# Substitutions in a nanobody against an XRE family regulator

The target is an XRE family transcriptional regulator from Bacteroidota.

Target sequence: MDIQMEIFLKLLETVHFNQSEFARIVGKPPERVSEWKNGKHLPSFKQLLVMADKLGYNLNVELVKQRKIKKA

Starting nanobody, numbered sequentially rather than by an antibody scheme: QVKLQESGGGLVQPGGSLRLSCASSVPISSMRGIGWYRQAPGKQRELVAGITIRGLIKYADSVKGRFTISRDDAKNTVFLQMNSLTTEDTAVYYCNAIVLERGRLLDYWGQGTQVTVSS

Computed backbone of the complex, before any changes:
Amino acid sequence: MDIQMEIFLKLLETVHFNQSEFARIVGKPPERVSEWKNGKHLPSFKQLLVMADKLGYNLNVELVKQRKIKKA
Amino acid sequence: QVKLQESGGGLVQPGGSLRLSCASSVPISSMRGIGWYRQAPGKQRELVAGITIRGLIKYADSVKGRFTISRDDAKNTVFLQMNSLTTEDTAVYYCNAIVLERGRLLDYWGQGTQVTVSS
Repeated sequence: MDIQMEIFLKLLETVHFNQSEFARIVGKPPERVSEWKNGKHLPSFKQLLVMADKLGYNLNVELVKQRKIKKA
Repeated sequence: QVKLQESGGGLVQPGGSLRLSCASSVPISSMRGIGWYRQAPGKQRELVAGITIRGLIKYADSVKGRFTISRDDAKNTVFLQMNSLTTEDTAVYYCNAIVLERGRLLDYWGQGTQVTVSS
């Protein structure tokens, strides 16, 4: 699953997946939110940052060094 | 298919209490969220209370402090304890589940249970 979809789902969860309330708070048409919800389109990272801010959240991205897998 | 069955509705006097149950045919832990909506005659269906798999809870302002949502994962059941009921709470109450399937969020609805608050 795309990272943009994961972020969108987390943001939508803050309003209990209420599409109409989400659209109202973030200032997007309900039709646009429906397209994201059904996976037809993905919001951009810029859109996700703006929407997170309107919902009262910061999006922070961290690079985590991969752990080496030891041989058996 | 997710199947939801509501129970616990009925007739109650103002100030009374009811406890609604929603039994699910699948584990609640497999859902993104589950909750209660209600629809009074001539009005739009509205969210009453919801809870997500990670424990985020939301109540409508009109029911805060009077209603409590809870879940029992072992019984695949979600509950709505309704206290201090008024005539404005009269509605059909629907259970709703949110499930992620094949990259889509899907809503599943029960058939509803009538709650009537009347003298």

All structures and binding changes described here are computed predictions, not experimental measurements.

## Design 1: D107N

The first substitution removes the negative charge of D107, a residue in the nanobody's CDR3 with no consistent target contact. Predicted affinity falls, and the starting sequence remains the parent. The variant cannot be placed reliably on the target, so contacts offer no explanation. The charge may help at a distance or support the loop's shape.

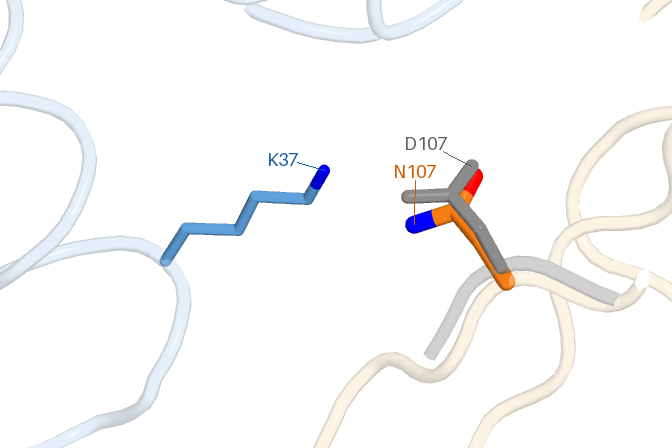
D107N overlaid on the parent's pose near target K37, with the old side chain gray, the new one orange and the target blue. Here and below, any dashes link polar atoms that lie close in one sampled model; the description keeps to bonds found in a majority of the models.

## Design 2: L100Y

L100 in CDR3 rests against target M1 and L9. With tyrosine in its place, the design is predicted to bind better. Y100 keeps both contacts and also reaches target M5, so its broad ring probably covers this nonpolar patch more fully. L100Y joins the parent sequence.

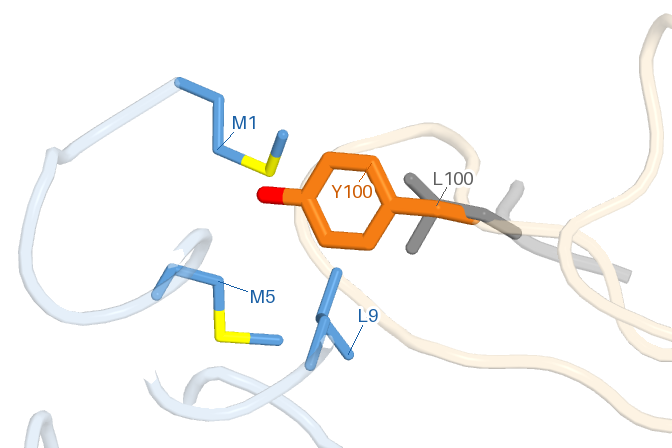
L100Y with target M1, M5 and L9.

## Design 3: L105T

Threonine replaces CDR3 residue L105, which lies against target L9, F17 and K37 and forms a backbone-to-backbone hydrogen bond with K37. The design is far inferior by the score and is dropped. Its position on the target is uncertain. A short, polar, beta-branched side chain probably fails to fill leucine's space and may disturb the backbone pairing.

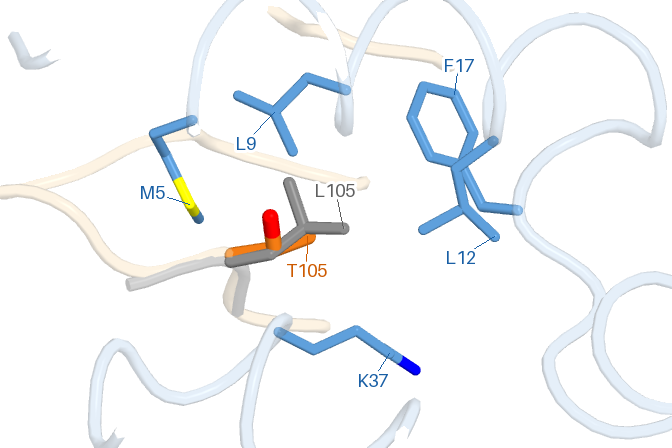
L105T overlaid on the parent's pose, with target M5, L9, L12, F17 and K37.

## Design 4: I98H

I98, a CDR3 residue touching target F17, becomes histidine. Predicted affinity rises sharply, and I98H is carried forward. H98 still touches F17. Elsewhere, nanobody T52 gains contact with target H16, while nanobody L47 and L56 lose target H16 and T14, respectively. The flat imidazole may suit the phenylalanine ring better than an aliphatic chain does, though the shifts around it could also contribute.

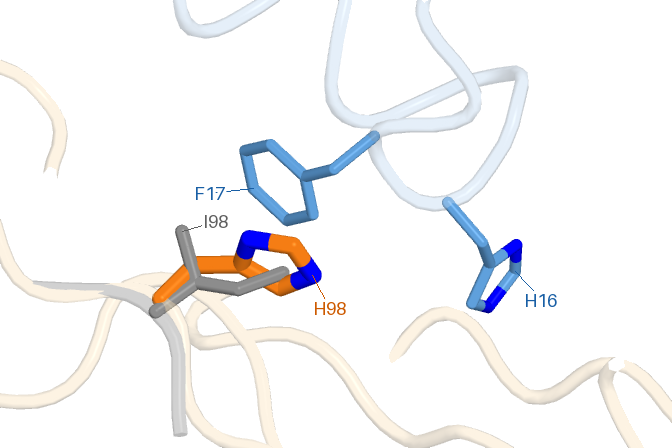
I98H with target H16 and F17.

## Design 5: L56V

In CDR2, L56 leans on target E13 and makes a backbone hydrogen bond to target H16. Shortened to valine, it gives a design predicted to bind worse, so leucine stays.

V56 has no lasting target contact. Nanobody T52 and R54 lose hydrogen bonds to E13, and T52 gives way to framework L47 against H16. Nanobody R32 gains salt bridges with target E6 and E13, apparently without compensating. Leucine's reach probably helps keep CDR2 seated.

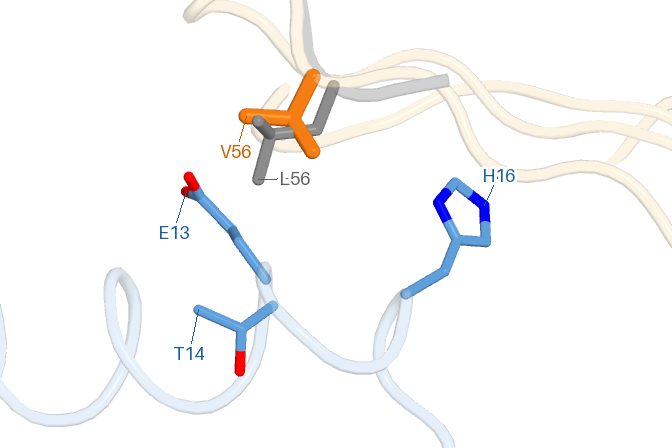
L56V with target E13, T14 and H16.

## Design 6: Y100M

Methionine replaces Y100, the CDR3 residue covering target M1, M5 and L9. Predicted affinity falls, and the parent sequence keeps tyrosine. M100 reaches the same residues, although target H16 loses nanobody T52 and K58 and regains L47. A rigid ring may fit this patch better than either methionine or leucine.

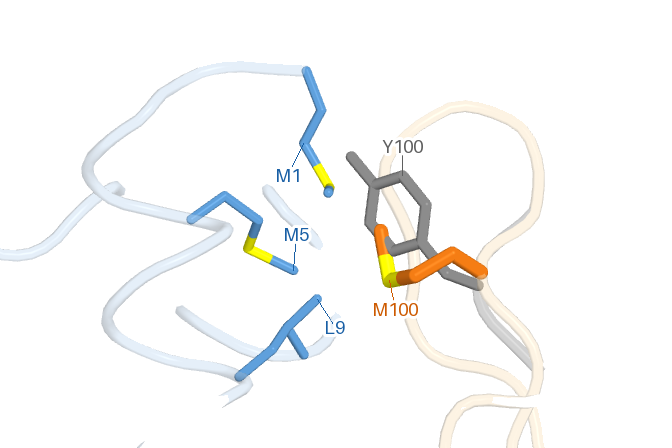
Y100M with target M1, M5 and L9.

## Design 7: R32S

R32 in CDR1, which lies along target L9 and F17, is changed to serine. This design is predicted to bind far worse and is set aside. S32 retains F17 but no longer reaches L9. Arginine has no salt bridge in the parent, so its value may lie in the long side chain that covers nonpolar surface.

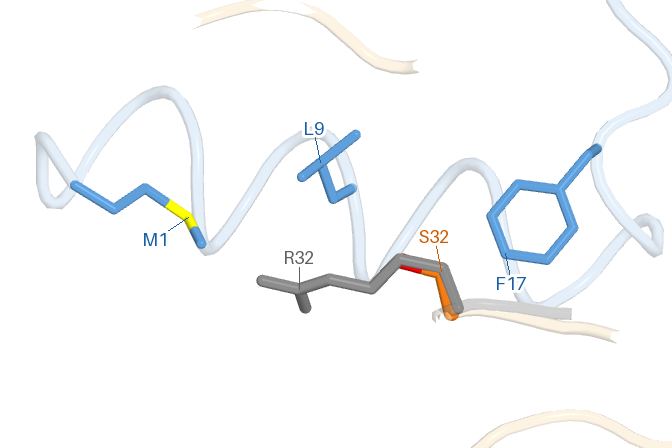
R32S with target M1, L9 and F17.

## Design 8: G50S

Serine adds a small side chain at CDR2 residue G50, which only grazes target H16. The result is superior by the score, and G50S enters the parent sequence. S50 both nestles against H16 and hydrogen-bonds to it. The hydroxyl probably fills a small gap while giving the imidazole a polar partner.

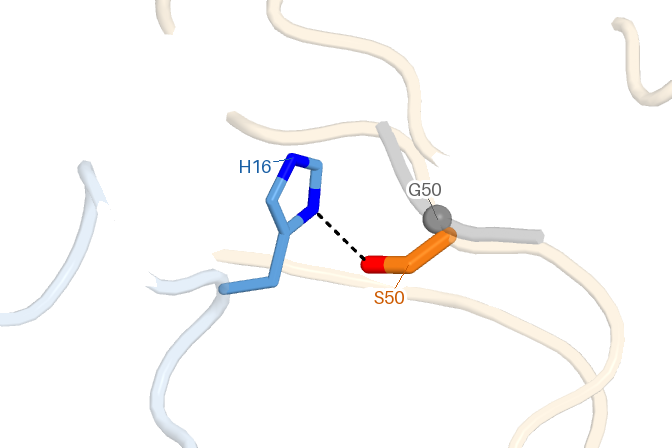
G50S with target H16.

## Design 9: I57L

I57 in CDR2 has only marginal contact with target H16 and is exchanged for its isomer, leucine. Predicted affinity is essentially unchanged, and the parent keeps I57. L57 is just as peripheral, which suggests that branching here matters little to the interface.

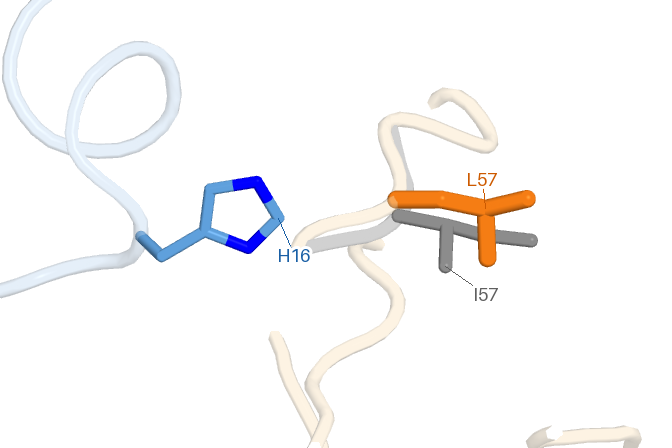
I57L with target H16.

## Design 10: R54S

Serine replaces CDR2 residue R54, which touches target E13, hydrogen-bonds to it through the backbone and sits near the likewise positive target K10. The two designs are about level by the score, so R54 stays. S54 keeps the backbone bond and adds a side-chain hydrogen bond to E13. That bond and relief from charge repulsion may offset the lost packing.

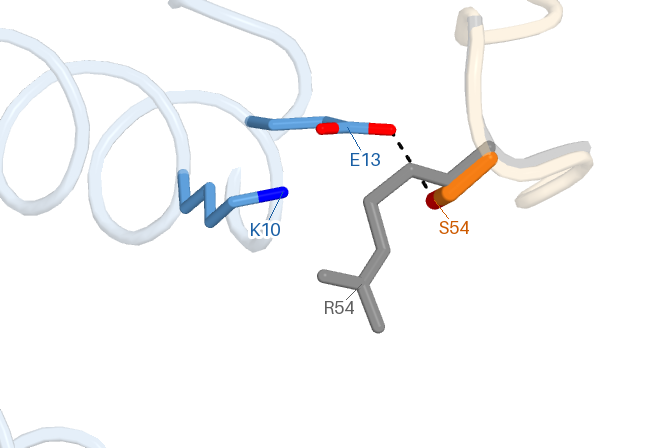
R54S with target K10 and E13.

## Design 11: I53V

I53 in CDR2, which merely brushes target E13, is trimmed to valine. The design is predicted to bind about as well as the parent and is not adopted. V53 brushes E13 in the same way, so the missing carbon probably contributes little.

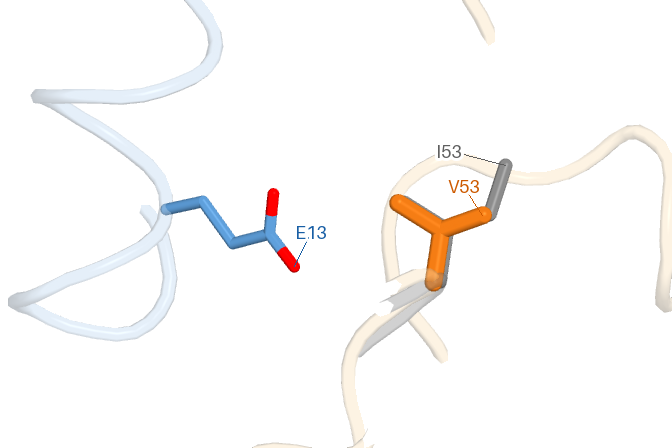
I53V with target E13.

## Design 12: G33W

Tryptophan takes the place of G33, a CDR1 residue in faint contact with target F17. Predicted affinity falls steeply, and glycine is retained. W33 presses against target H16 and F17 and hydrogen-bonds to the H16 backbone. However, nanobody S50 loses both its hydrogen bond and its packing with H16, and nanobody T52 shifts from H16 to F17. The bulky ring appears to displace more useful interactions than it makes.

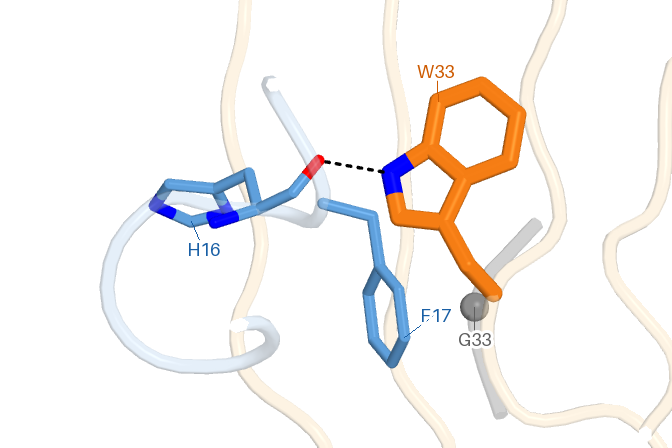
G33W with target H16 and F17.

## Design 13: H98K

H98, set against target F17 in the parent's CDR3, becomes lysine. By the score this design is inferior, so histidine stays. K98 still touches F17, and nanobody D107 gains a salt bridge with target K37, so the contacts alone do not explain the loss. Since isoleucine and lysine both trail histidine, a compact ring may be what suits F17.

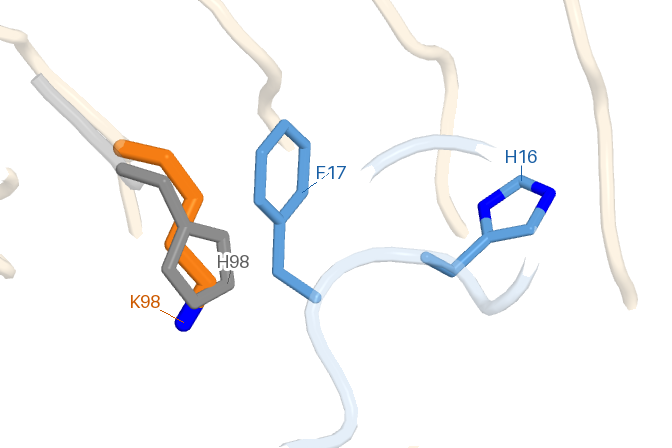
H98K with target H16 and F17.

## Design 14: L56E

Glutamate is substituted for L56, the CDR2 residue lying against target E13. The design is predicted to bind worse and is discarded. E56 leaves E13 and only skims target H16, while nanobody S50 loses its packing with H16. Repulsion between the glutamates is plausible, and as with valine, losing leucine's fit against E13 seems to loosen neighboring contacts.

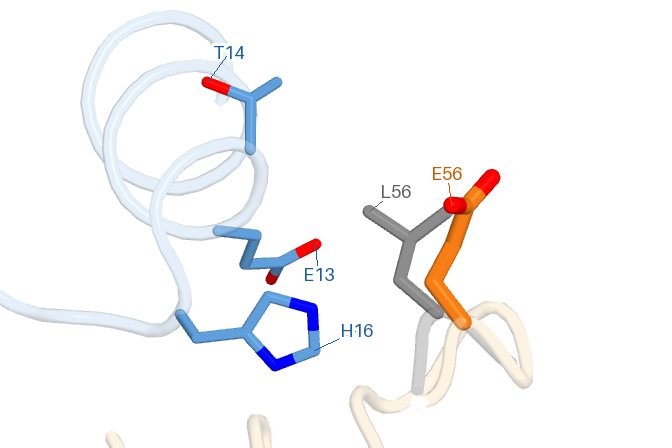
L56E with target E13, T14 and H16.

## Design 15: I53S

CDR2 residue I53, at the fringe of target E13, now becomes serine. Predicted affinity holds roughly steady, and the parent sequence is unchanged. S53 hydrogen-bonds to E13 through both backbone and side chain. Such bonds may simply replace bonds to water, for little net gain.

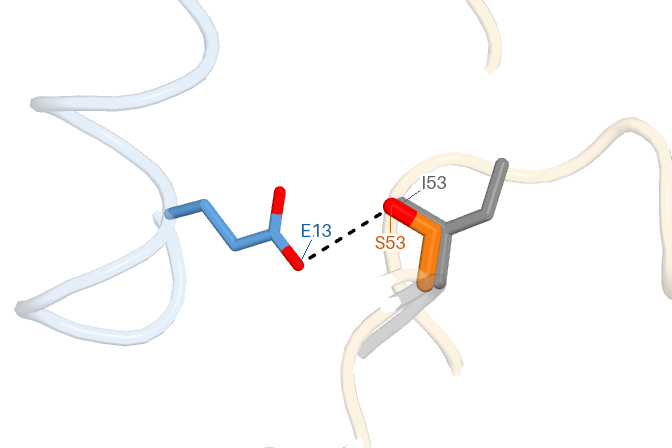
I53S with target E13.

## Design 16: G33Y

G33 in CDR1, scarcely in contact with target F17, is changed to tyrosine. The design is far inferior by the score, and glycine again stays. Y33 lies against target H16 and F17, but nanobody S50 loses its packing with H16. Like tryptophan, tyrosine probably crowds a site that already fits closely.

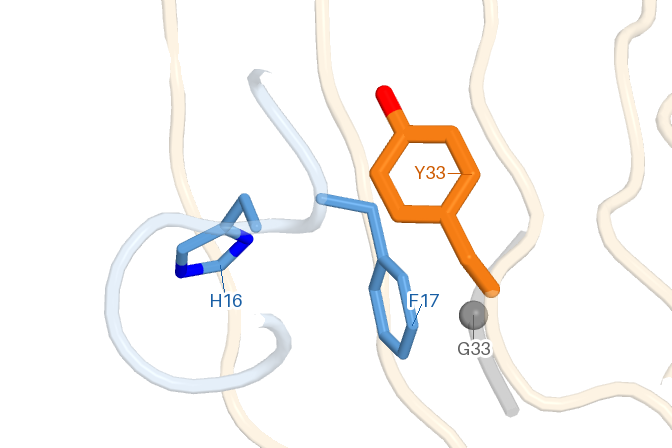
G33Y with target H16 and F17.

## The resulting nanobody

The best design carries G50S, I98H and L100Y. It is predicted to bind far better than the starting nanobody, and its interface is modelled with confidence.

Final sequence: QVKLQESGGGLVQPGGSLRLSCASSVPISSMRGIGWYRQAPGKQRELVASITIRGLIKYADSVKGRFTISRDDAKNTVFLQMNSLTTEDTAVYYCNAHVYERGRLLDYWGQGTQVTVSS

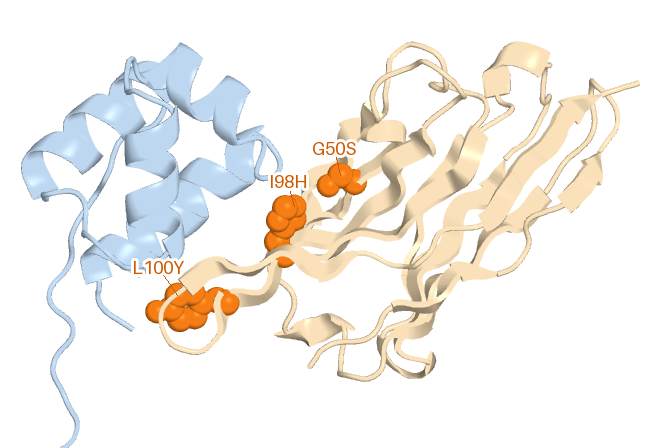
The final complex, with the target pale blue, the nanobody pale orange and the side chains from G50S, I98H and L100Y as orange spheres.

## What this target wants from a binder

The predictions favor generous coverage of the target's nonpolar M1, M5, L9 and F17. On the nanobody, that means an aromatic ring at 100, histidine at 98 beside F17, a long side chain such as arginine at 32, and leucine at 105, whose backbone pairs with target K37. Neighboring R104 rests on target N38 but is untested.

Around target E13 and H16, the predictions favor a closely seated CDR2, with small hydroxyl side chains at 50 and 52 and leucine at 56. Nanobody K58 adds a salt bridge to target E21, though neither 52 nor 58 is varied here. Positions 53, 54 and 57 tolerate the substitutions tried without benefiting from them.

The predictions disfavor bulky rings at nanobody position 33, short polar residues at 32 or 105, flexible chains in place of the rings at 98 and 100, valine or glutamate at 56, and asparagine at 107. Added contacts do not by themselves raise predicted affinity, so each needs weighing against the contacts it displaces.